Antibody design against the phosphatase YidA

YidA is a phosphatase from Gammaproteobacteria, and the sequence used here may represent just one domain. Its site combined a largely helical surface, part hydrophobic and part charged, with an acidic loop alongside.

Target sequence: MAIKLIAIDMDGTLLNPQHEITPAVKSALDRARQQGVSIVLTTGRPFVGIQRYLMELDMQTPGQYAISNNGALVHQAEDGECVAESDADL

Starting antibody Fv, heavy and light variable domains: VH: DVQLKQSGPGLVQPSQSLSITCTVSGFSLTDDDVHWVRQSPGKGLEWLGVIFGSGRTRYNAAFISRLTISKDNSKSQVFFKMNSLQANDTGIYYCGRDDGRTGIDYWGQGTSVTVSS VL: DIQMTQTTSSLSASLGDRVTISCRASQDYDLVINWYQQKPDGTVKLLIYYASRLYSGVPSRFSGSGSGTDYSLTISNLEQEDIATYFCQQFYPLGSTFGGGTKLEIK

Predicted complex (target, then binder):
Amino acid sequence: MAIKLIAIDMDGTLLNPQHEITPAVKSALDRARQQGVSIVLTTGRPFVGIQRYLMELDMQTPGQYAISNNGALVHQAEDGECVAESDADL
Amino acid sequence: DVQLKQSGPGLVQPSQSLSITCTVSGFSLTDDDVHWVRQSPGKGLEWLGVIFGSGRTRYNAAFISRLTISKDNSKSQVFFKMNSLQANDTGIYYCGRDDGRTGIDYWGQGTSVTVSS
Amino acid sequence: DIQMTQTTSSLSASLGDRVTISCRASQDYDLVINWYQQKPDGTVKLLIYYASRLYSGVPSRFSGSGSGTDYSLTISNLEQEDIATYFCQQFYPLGSTFGGGTKLEIK
Repeated sequence: MAIKLIAIDMDGTLLNPQHEITPAVKSALDRARQQGVSIVLTTGRPFVGIQRYLMELDMQTPGQYAISNNGALVHQAEDGECVAESDADL
Repeated sequence: DVQLKQSGPGLVQPSQSLSITCTVSGFSLTDDDVHWVRQSPGKGLEWLGVIFGSGRTRYNAAFISRLTISKDNSKSQVFFKMNSLQANDTGIYYCGRDDGRTGIDYWGQGTSVTVSS
Repeated sequence: DIQMTQTTSSLSASLGDRVTISCRASQDYDLVINWYQQKPDGTVKLLIYYASRLYSGVPSRFSGSGSGTDYSLTISNLEQEDIATYFCQQFYPLGSTFGGGTKLEIK
């Protein structure tokens, strides 16, 4: 089986210095998704800081996820519902 | 063509419930989201909540205790119900379509609601 | 929560003028900033999305700009049909917020 899932860091990989997704990057992600690869955005930002890019990538759909707050929170991409969180005390 | 048509009462007594039906055409409620926004003299435009294509809902925290949004996908209808209305709930209530690409690009005509003493 | 501020509540201008309406966000998270027009009859239309992208069917005399916390809507060559109230919005499905609006009147 080829790669099933790619986690992409927003500020270090997805976005250029102008905080934009280039057409080349978007095309590459679209091709990966067409081949059945799941894309997960990850960032140190809160979810409100991810949602623009989920909209631009057409990823606000059921079954998509995003990781915010440096891995502390996992959200459903459609509605931002937190479905997992890291608890440092346990 | 995308359209949202609103119905519901315009005059409501205090402590009563407000019900508005938003009937949509030109898109499927399973594909797109429907937002509710009100306009009041004291607070301008206020986002109230959303029902997603999946049927999941999110509410403004200030309204979550008294607001319910639901839908019937087969009838192309979205239902808005807010309980315990007070005078400061007077305003115009809108439903609006969001296809996940831009924002609320199509709005209903608005339902003018007056909460009289 | 993100607050959106439009400090100018009303603005008067002449036909053909260039007007700029300002909007400030309380925080900078690469927000989705949209602009809406509300006509006097209550009709609401999306004009600009993602701060600067013109929505389909909107006249090219409307443009949006800004980044970070400062955003603006510009109307060039003002026409009679542009009498309306203009709202900015931080569009966020978990808690969208709107600016207070700027009412545009034509002298």

All structures and binding outcomes here came from computation, with none measured. Numbering is sequential along each chain. Antibody residues are labelled heavy or light, and unlabelled residues belong to the target.

At the start, the light chain covered Phe47, Val48, Gln51 and Met55, with light Asp30 paired to Arg45 and light Arg53 to Glu56. Heavy CDR-H2 faced the acidic loop from Glu78 to Glu81. Each mutant was built on, and compared with, the best design so far, the incumbent.

The first mutant combined heavy glycine 100 to arginine with light proline 93 to valine, and it ranked better. Both original residues had only grazed the target. Heavy Arg100, in CDR-H3, now formed a salt bridge with Glu78, while light Val93, in CDR-L3, packed against Gln51 and Asp79 and made a backbone hydrogen bond to Gln51. Light Tyr92 lost its contact with Gln51. Either the added charge or the closer fit could have supplied the gain, and both changes were carried forward.

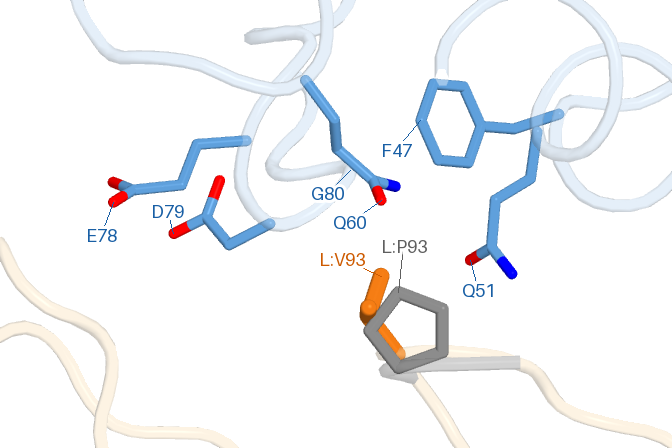
Light proline 93 to valine near Gln51 and Asp79, with the old side chain in gray, the new one in orange and target residues in blue. Each close-up shows one of several predicted models, with close polar atoms joined by dashes; only those that persist from model to model count as bonds in the text.

Light tyrosine 92 to phenylalanine was predicted to be harmless. This CDR-L3 ring still lay against Phe47 and Val48 and now also reached Gln51, so the hydroxyl seemed dispensable on this hydrophobic patch. As with every tie, the incumbent stayed.

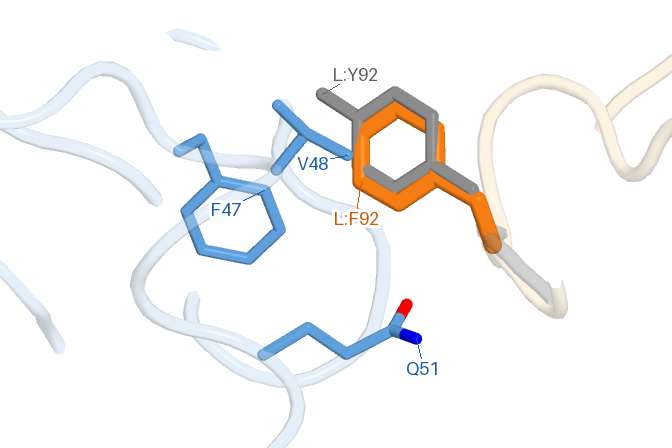
Light tyrosine 92 to phenylalanine, beside Phe47, Val48 and Gln51.

With light tyrosine 92 to isoleucine, computed binding held steady. Isoleucine kept Val48 and added Gln51 but gave up Phe47, which light Leu94 picked up. A branched hydrocarbon could apparently stand in for the ring.

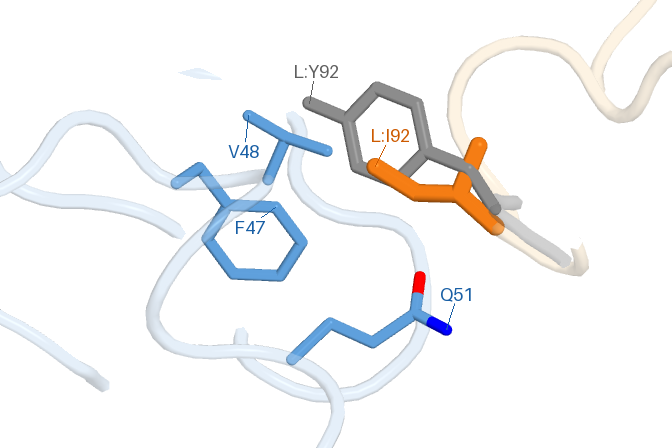
Light tyrosine 92 to isoleucine, with Phe47, Val48 and Gln51.

Heavy arginine 56 to alanine, together with light tyrosine 92 to arginine, ranked far worse. The pair removed the CDR-H2 side chain that had formed a salt bridge with Asp79 and put a charge where tyrosine had covered Phe47 and Val48. No reliable docking arrangement emerged, so the new contacts were unknown and the blame could not be divided.

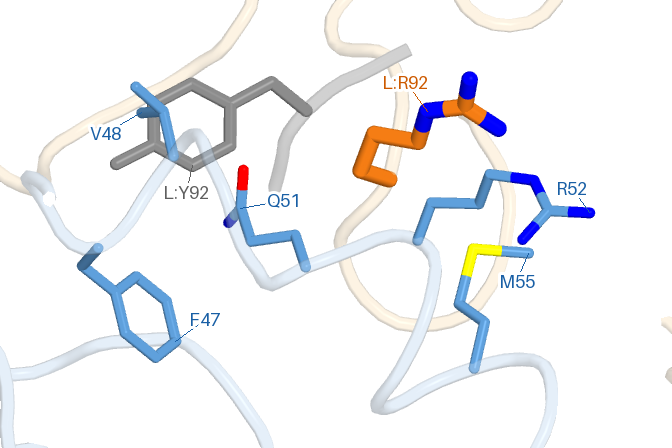
Light tyrosine 92 to arginine, near Phe47, Val48 and Gln51.

For light tyrosine 50 to tryptophan with light tyrosine 92 to lysine, the predicted effect was negative. In CDR-L2, tryptophan rested on Met55 and Glu56 as tyrosine had. Lysine, however, left Phe47 and only brushed Val48 and Gln51. Lost hydrophobic packing was a plausible cause, although neither change was isolated, and light Arg53 also lost its salt bridge with Glu56.

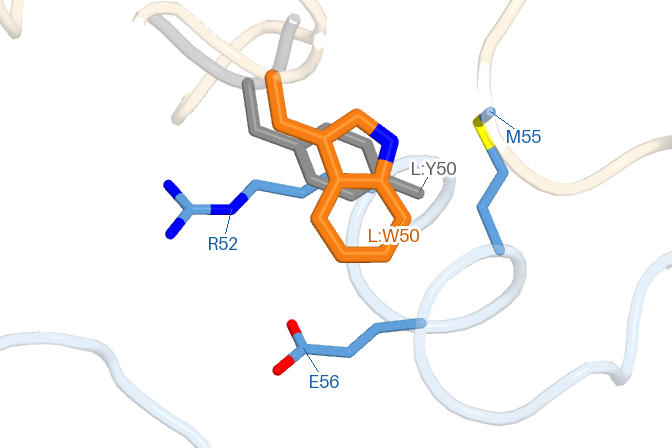
Light tyrosine 50 to tryptophan, beside Arg52, Met55 and Glu56.

Heavy arginine 58 to histidine plus light valine 93 to asparagine sent computed binding sharply down. Heavy Arg58, in CDR-H2, had made salt bridges with Asp79 and Glu81 and a hydrogen bond to the Asp79 backbone, while light Val93 had fitted against Gln51 and Asp79. Histidine is shorter and mostly neutral, and asparagine is polar, so both contact points may have suffered. The complex could not be modelled confidently enough to tell.

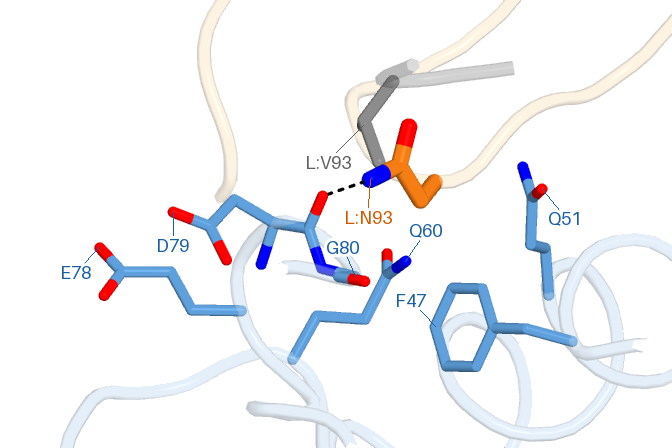
Light valine 93 to asparagine, near Gln51, Asp79 and Gly80.

Light arginine 53 to lysine and light phenylalanine 91 to tyrosine together left the ranking about the same. In CDR-L2, lysine made no lasting contact, giving up the Glu56 salt bridge but also escaping the like charge of Arg52. In CDR-L3, light Tyr91 retained the backbone hydrogen bond to Gln51 and the packing on Met55, and added packing on Gln51. Heavy-chain contacts around Glu78 also shifted. Gains and losses may have cancelled.

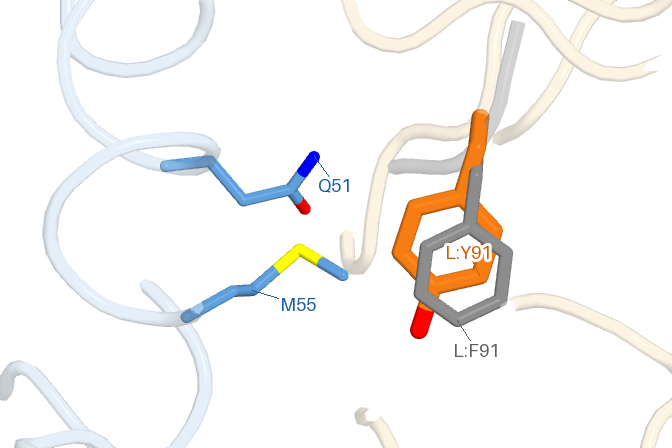
Light phenylalanine 91 to tyrosine, with Gln51 and Met55.

Changing heavy arginine 56 to isoleucine and heavy arginine 58 to asparagine had a neutral predicted effect. Both positions lost their salt bridges, yet isoleucine packed against Asp79 and asparagine preserved the hydrogen bond to its backbone. Staying in touch with this loop perhaps mattered more than carrying charge at these two positions. Loss of charge alone was therefore an unlikely explanation for the earlier collapses.

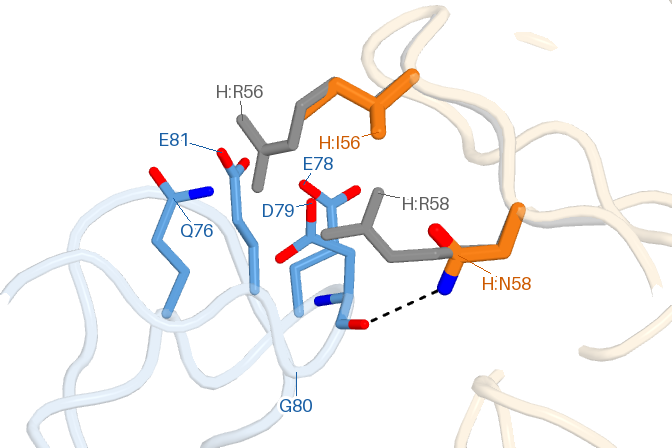
Heavy arginine 56 to isoleucine and heavy arginine 58 to asparagine, by Glu78, Asp79 and Glu81.

Light phenylalanine 91 to valine made little difference to computed binding. The smaller residue lost the Met55 packing and the Gln51 hydrogen bond, remaining only marginally in contact. Light Val32 picked up Met55, which may have compensated.

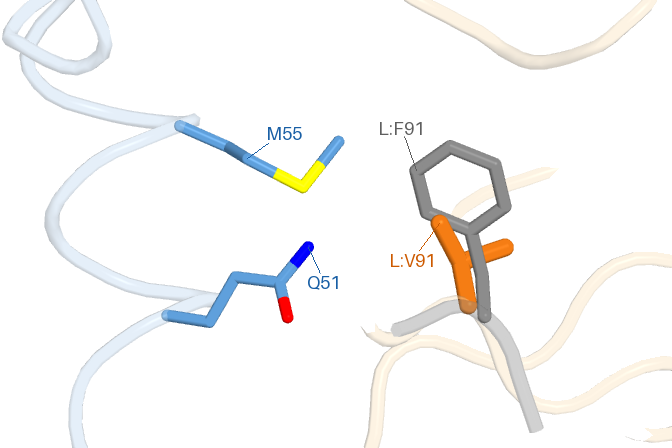
Light phenylalanine 91 to valine, next to Gln51 and Met55.

The mutant carrying light tyrosine 29 to asparagine ranked level with the incumbent. The CDR-L1 ring had covered Pro46 and Val48, whereas asparagine reached only Val48. The Pro46 contact seemed to contribute little.

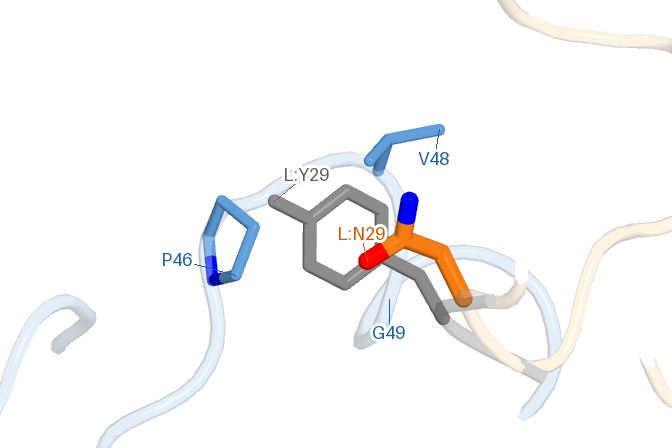
Light tyrosine 29 to asparagine, near Pro46, Val48 and Gly49.

Heavy phenylalanine 52 to tyrosine, paired with light tyrosine 29 to arginine, was predicted to be harmless. In CDR-H2, heavy Tyr52 kept Asp79 but let go of Glu78, and heavy Ser54 lost its hydrogen bond to that glutamate, while heavy Arg100 gained packing there. Light Arg29 covered Pro46 and Val48 as the ring had, presumably with its long hydrocarbon stem.

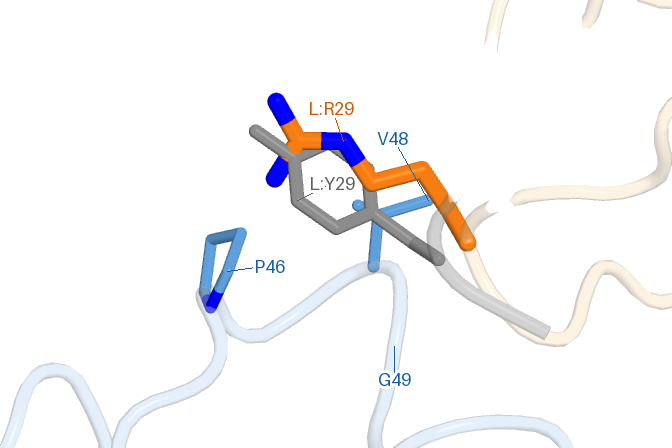
Light tyrosine 29 to arginine, with Pro46, Val48 and Gly49.

Light tyrosine 92 to arginine, this time alone, was predicted to be harmful. Arginine packed against Val48 and Gln51 and left Phe47 to light Leu94, much as isoleucine had done without penalty. The contacts thus did not explain the difference, and the likelier cause was the cost of placing a charge against a hydrophobic patch. The drop was smaller than when heavy arginine 56 to alanine came with it, suggesting that the alanine had added damage in that pairing.

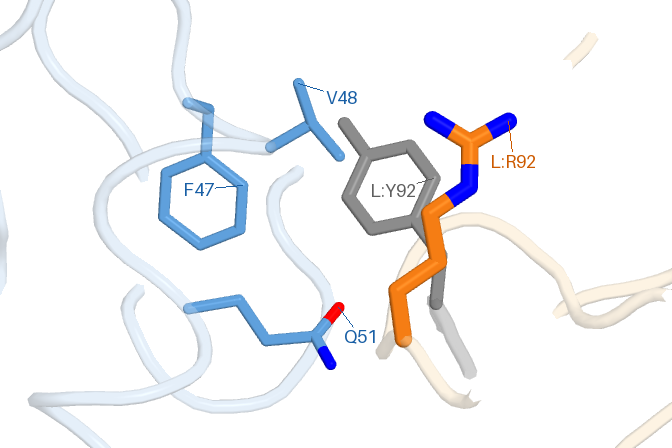
Light tyrosine 92 to arginine, beside Phe47, Val48 and Gln51.

After light leucine 94 to isoleucine, computed binding was essentially unchanged. This CDR-L3 residue had touched Asp79 and Gly80, and now touched only Asp79. Neither hydrocarbon side chain could offer the acidic loop a polar partner.

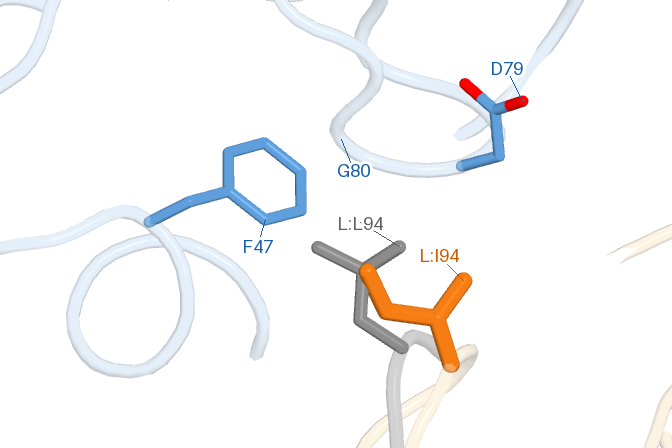
Light leucine 94 to isoleucine, near Phe47, Asp79 and Gly80.

Heavy phenylalanine 52 to leucine ranked neither better nor worse. Leucine held on to Glu78 and lost Asp79, the reverse of tyrosine at this position. Neither of these packing contacts looked essential by itself.

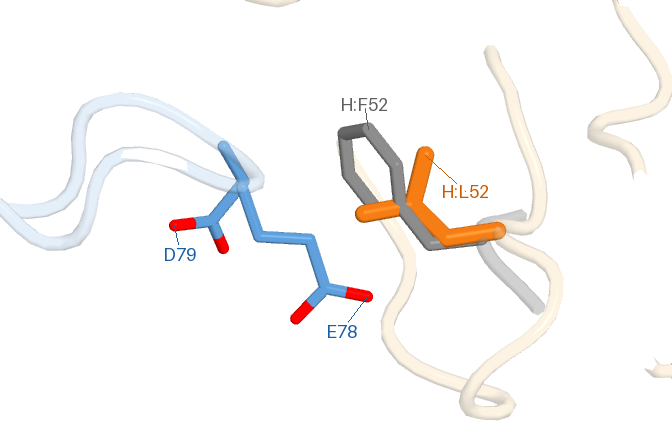
Heavy phenylalanine 52 to leucine, with Glu78 and Asp79.

With light leucine 94 to arginine, computed binding went up. Arginine kept the packing on Asp79 and Gly80, added hydrogen bonds to the backbone of both, and formed a salt bridge with Glu81. Its long, positively charged side chain can donate several hydrogen bonds, which probably suited this loop of carboxylates and backbone carbonyls better than leucine or isoleucine did. This mutant became the incumbent.

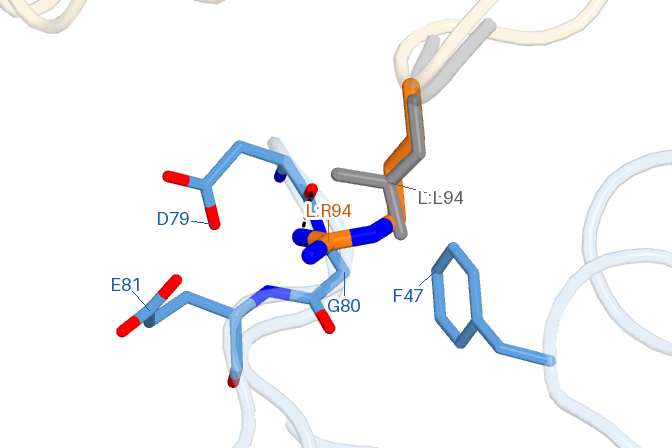
Light leucine 94 to arginine, beside Asp79, Gly80 and Glu81.

Heavy aspartate 33 to asparagine was predicted to be helpful. The CDR-H1 aspartate had sat close to Glu78, one negative charge beside another, whereas the neutral asparagine made no persistent target contact. Heavy Arg100 meanwhile gained a salt bridge with Asp58 and packing against Thr61. The benefit probably came from relieved repulsion, the repositioned arginine, or both. The change was kept.

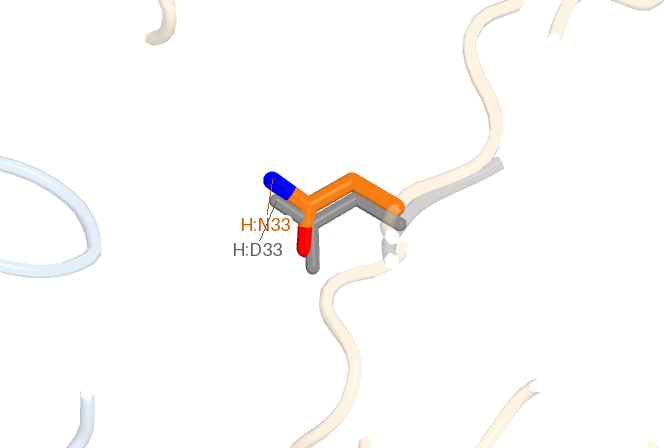
Heavy aspartate 33 to asparagine, with no target residue near enough to be drawn.

Light tyrosine 29 to asparagine with light leucine 31 to methionine produced no clear change in rank. Asparagine again kept Val48 and lost Pro46, and its CDR-L1 neighbour only skimmed Val48 as either leucine or methionine. Light Ile2 lost its packing on Val48, and light Asp30 its packing on His19, without evident cost. This edge of the interface appeared forgiving.

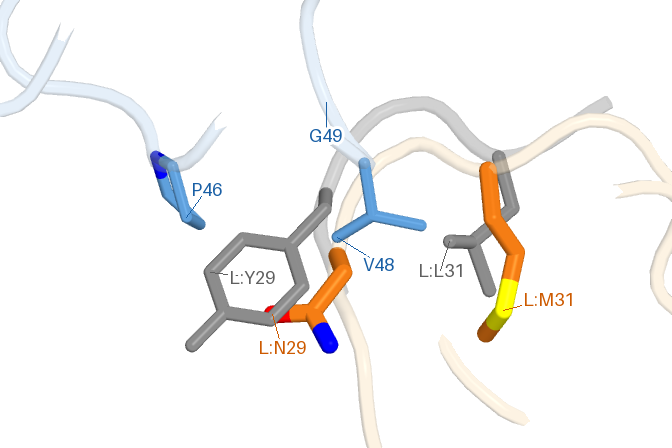
Light tyrosine 29 to asparagine and light leucine 31 to methionine, near Pro46, Val48 and Gly49.

For light tyrosine 50 to isoleucine, the predicted effect was neutral. Isoleucine packed against Arg52 instead of Met55 and Glu56. Light Val32 took up Met55, and light Tyr92 gained a hydrogen bond to the Val48 backbone, so neighbours may have made up for the missing ring.

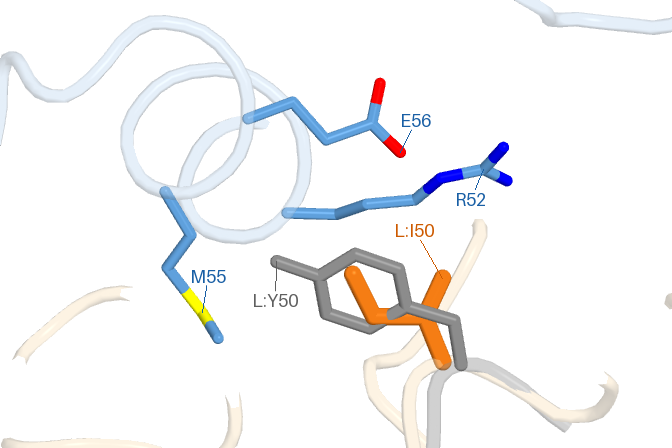
Light tyrosine 50 to isoleucine, with Arg52, Met55 and Glu56.

The best design overall carried heavy aspartate 33 to asparagine, heavy glycine 100 to arginine, light proline 93 to valine and light leucine 94 to arginine. It ranked far better than the start, and its interface was modelled with confidence.

Final sequence: VH: DVQLKQSGPGLVQPSQSLSITCTVSGFSLTDDNVHWVRQSPGKGLEWLGVIFGSGRTRYNAAFISRLTISKDNSKSQVFFKMNSLQANDTGIYYCGRDDRRTGIDYWGQGTSVTVSS VL: DIQMTQTTSSLSASLGDRVTISCRASQDYDLVINWYQQKPDGTVKLLIYYASRLYSGVPSRFSGSGSGTDYSLTISNLEQEDIATYFCQQFYVRGSTFGGGTKLEIK

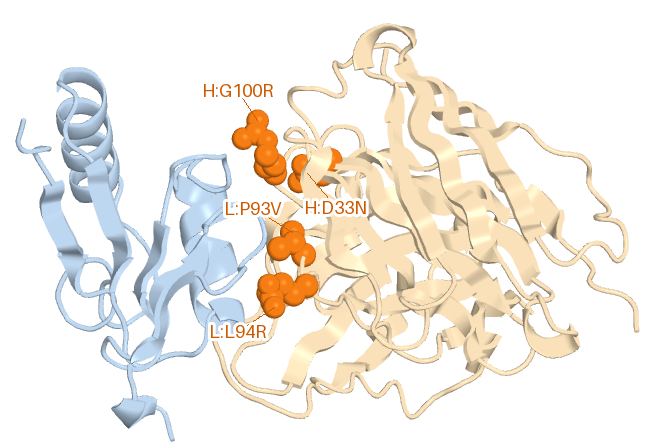
The whole final complex, with the target in pale blue, the antibody in pale orange and side chains differing from the start as orange spheres.

The predictions favored a binder that met the target's acidic residues with positive charge and hydrogen-bond donors. At the Glu78 to Glu81 loop, that meant arginine at light 94 and neutral asparagine at heavy 33, supported by heavy Phe52, Ser54, Arg56 and Arg58. The last two could be replaced together by residues that still touched Asp79. Heavy Arg100 and Arg101 ended up paired with Asp58, and light Val93 spanned Gln51 and Asp79, although the individual contributions of these three were never isolated.

On the helical surface, the predictions favored an uncharged, hydrophobic side chain at light 92, over Phe47 and Val48, where tyrosine, phenylalanine and isoleucine all served. Light 50 and 91, around Met55, accepted smaller hydrophobic residues one at a time, and light 29 tolerated polar ones. Light Asp30 engaged His19, Arg45 and Tyr53 but was never varied. The features to avoid, on these predictions, were a positive charge at light 92, a negative charge at heavy 33, and the two pairings that left no reliable complex: heavy Ala56 with light Arg92, and heavy His58 with light Asn93.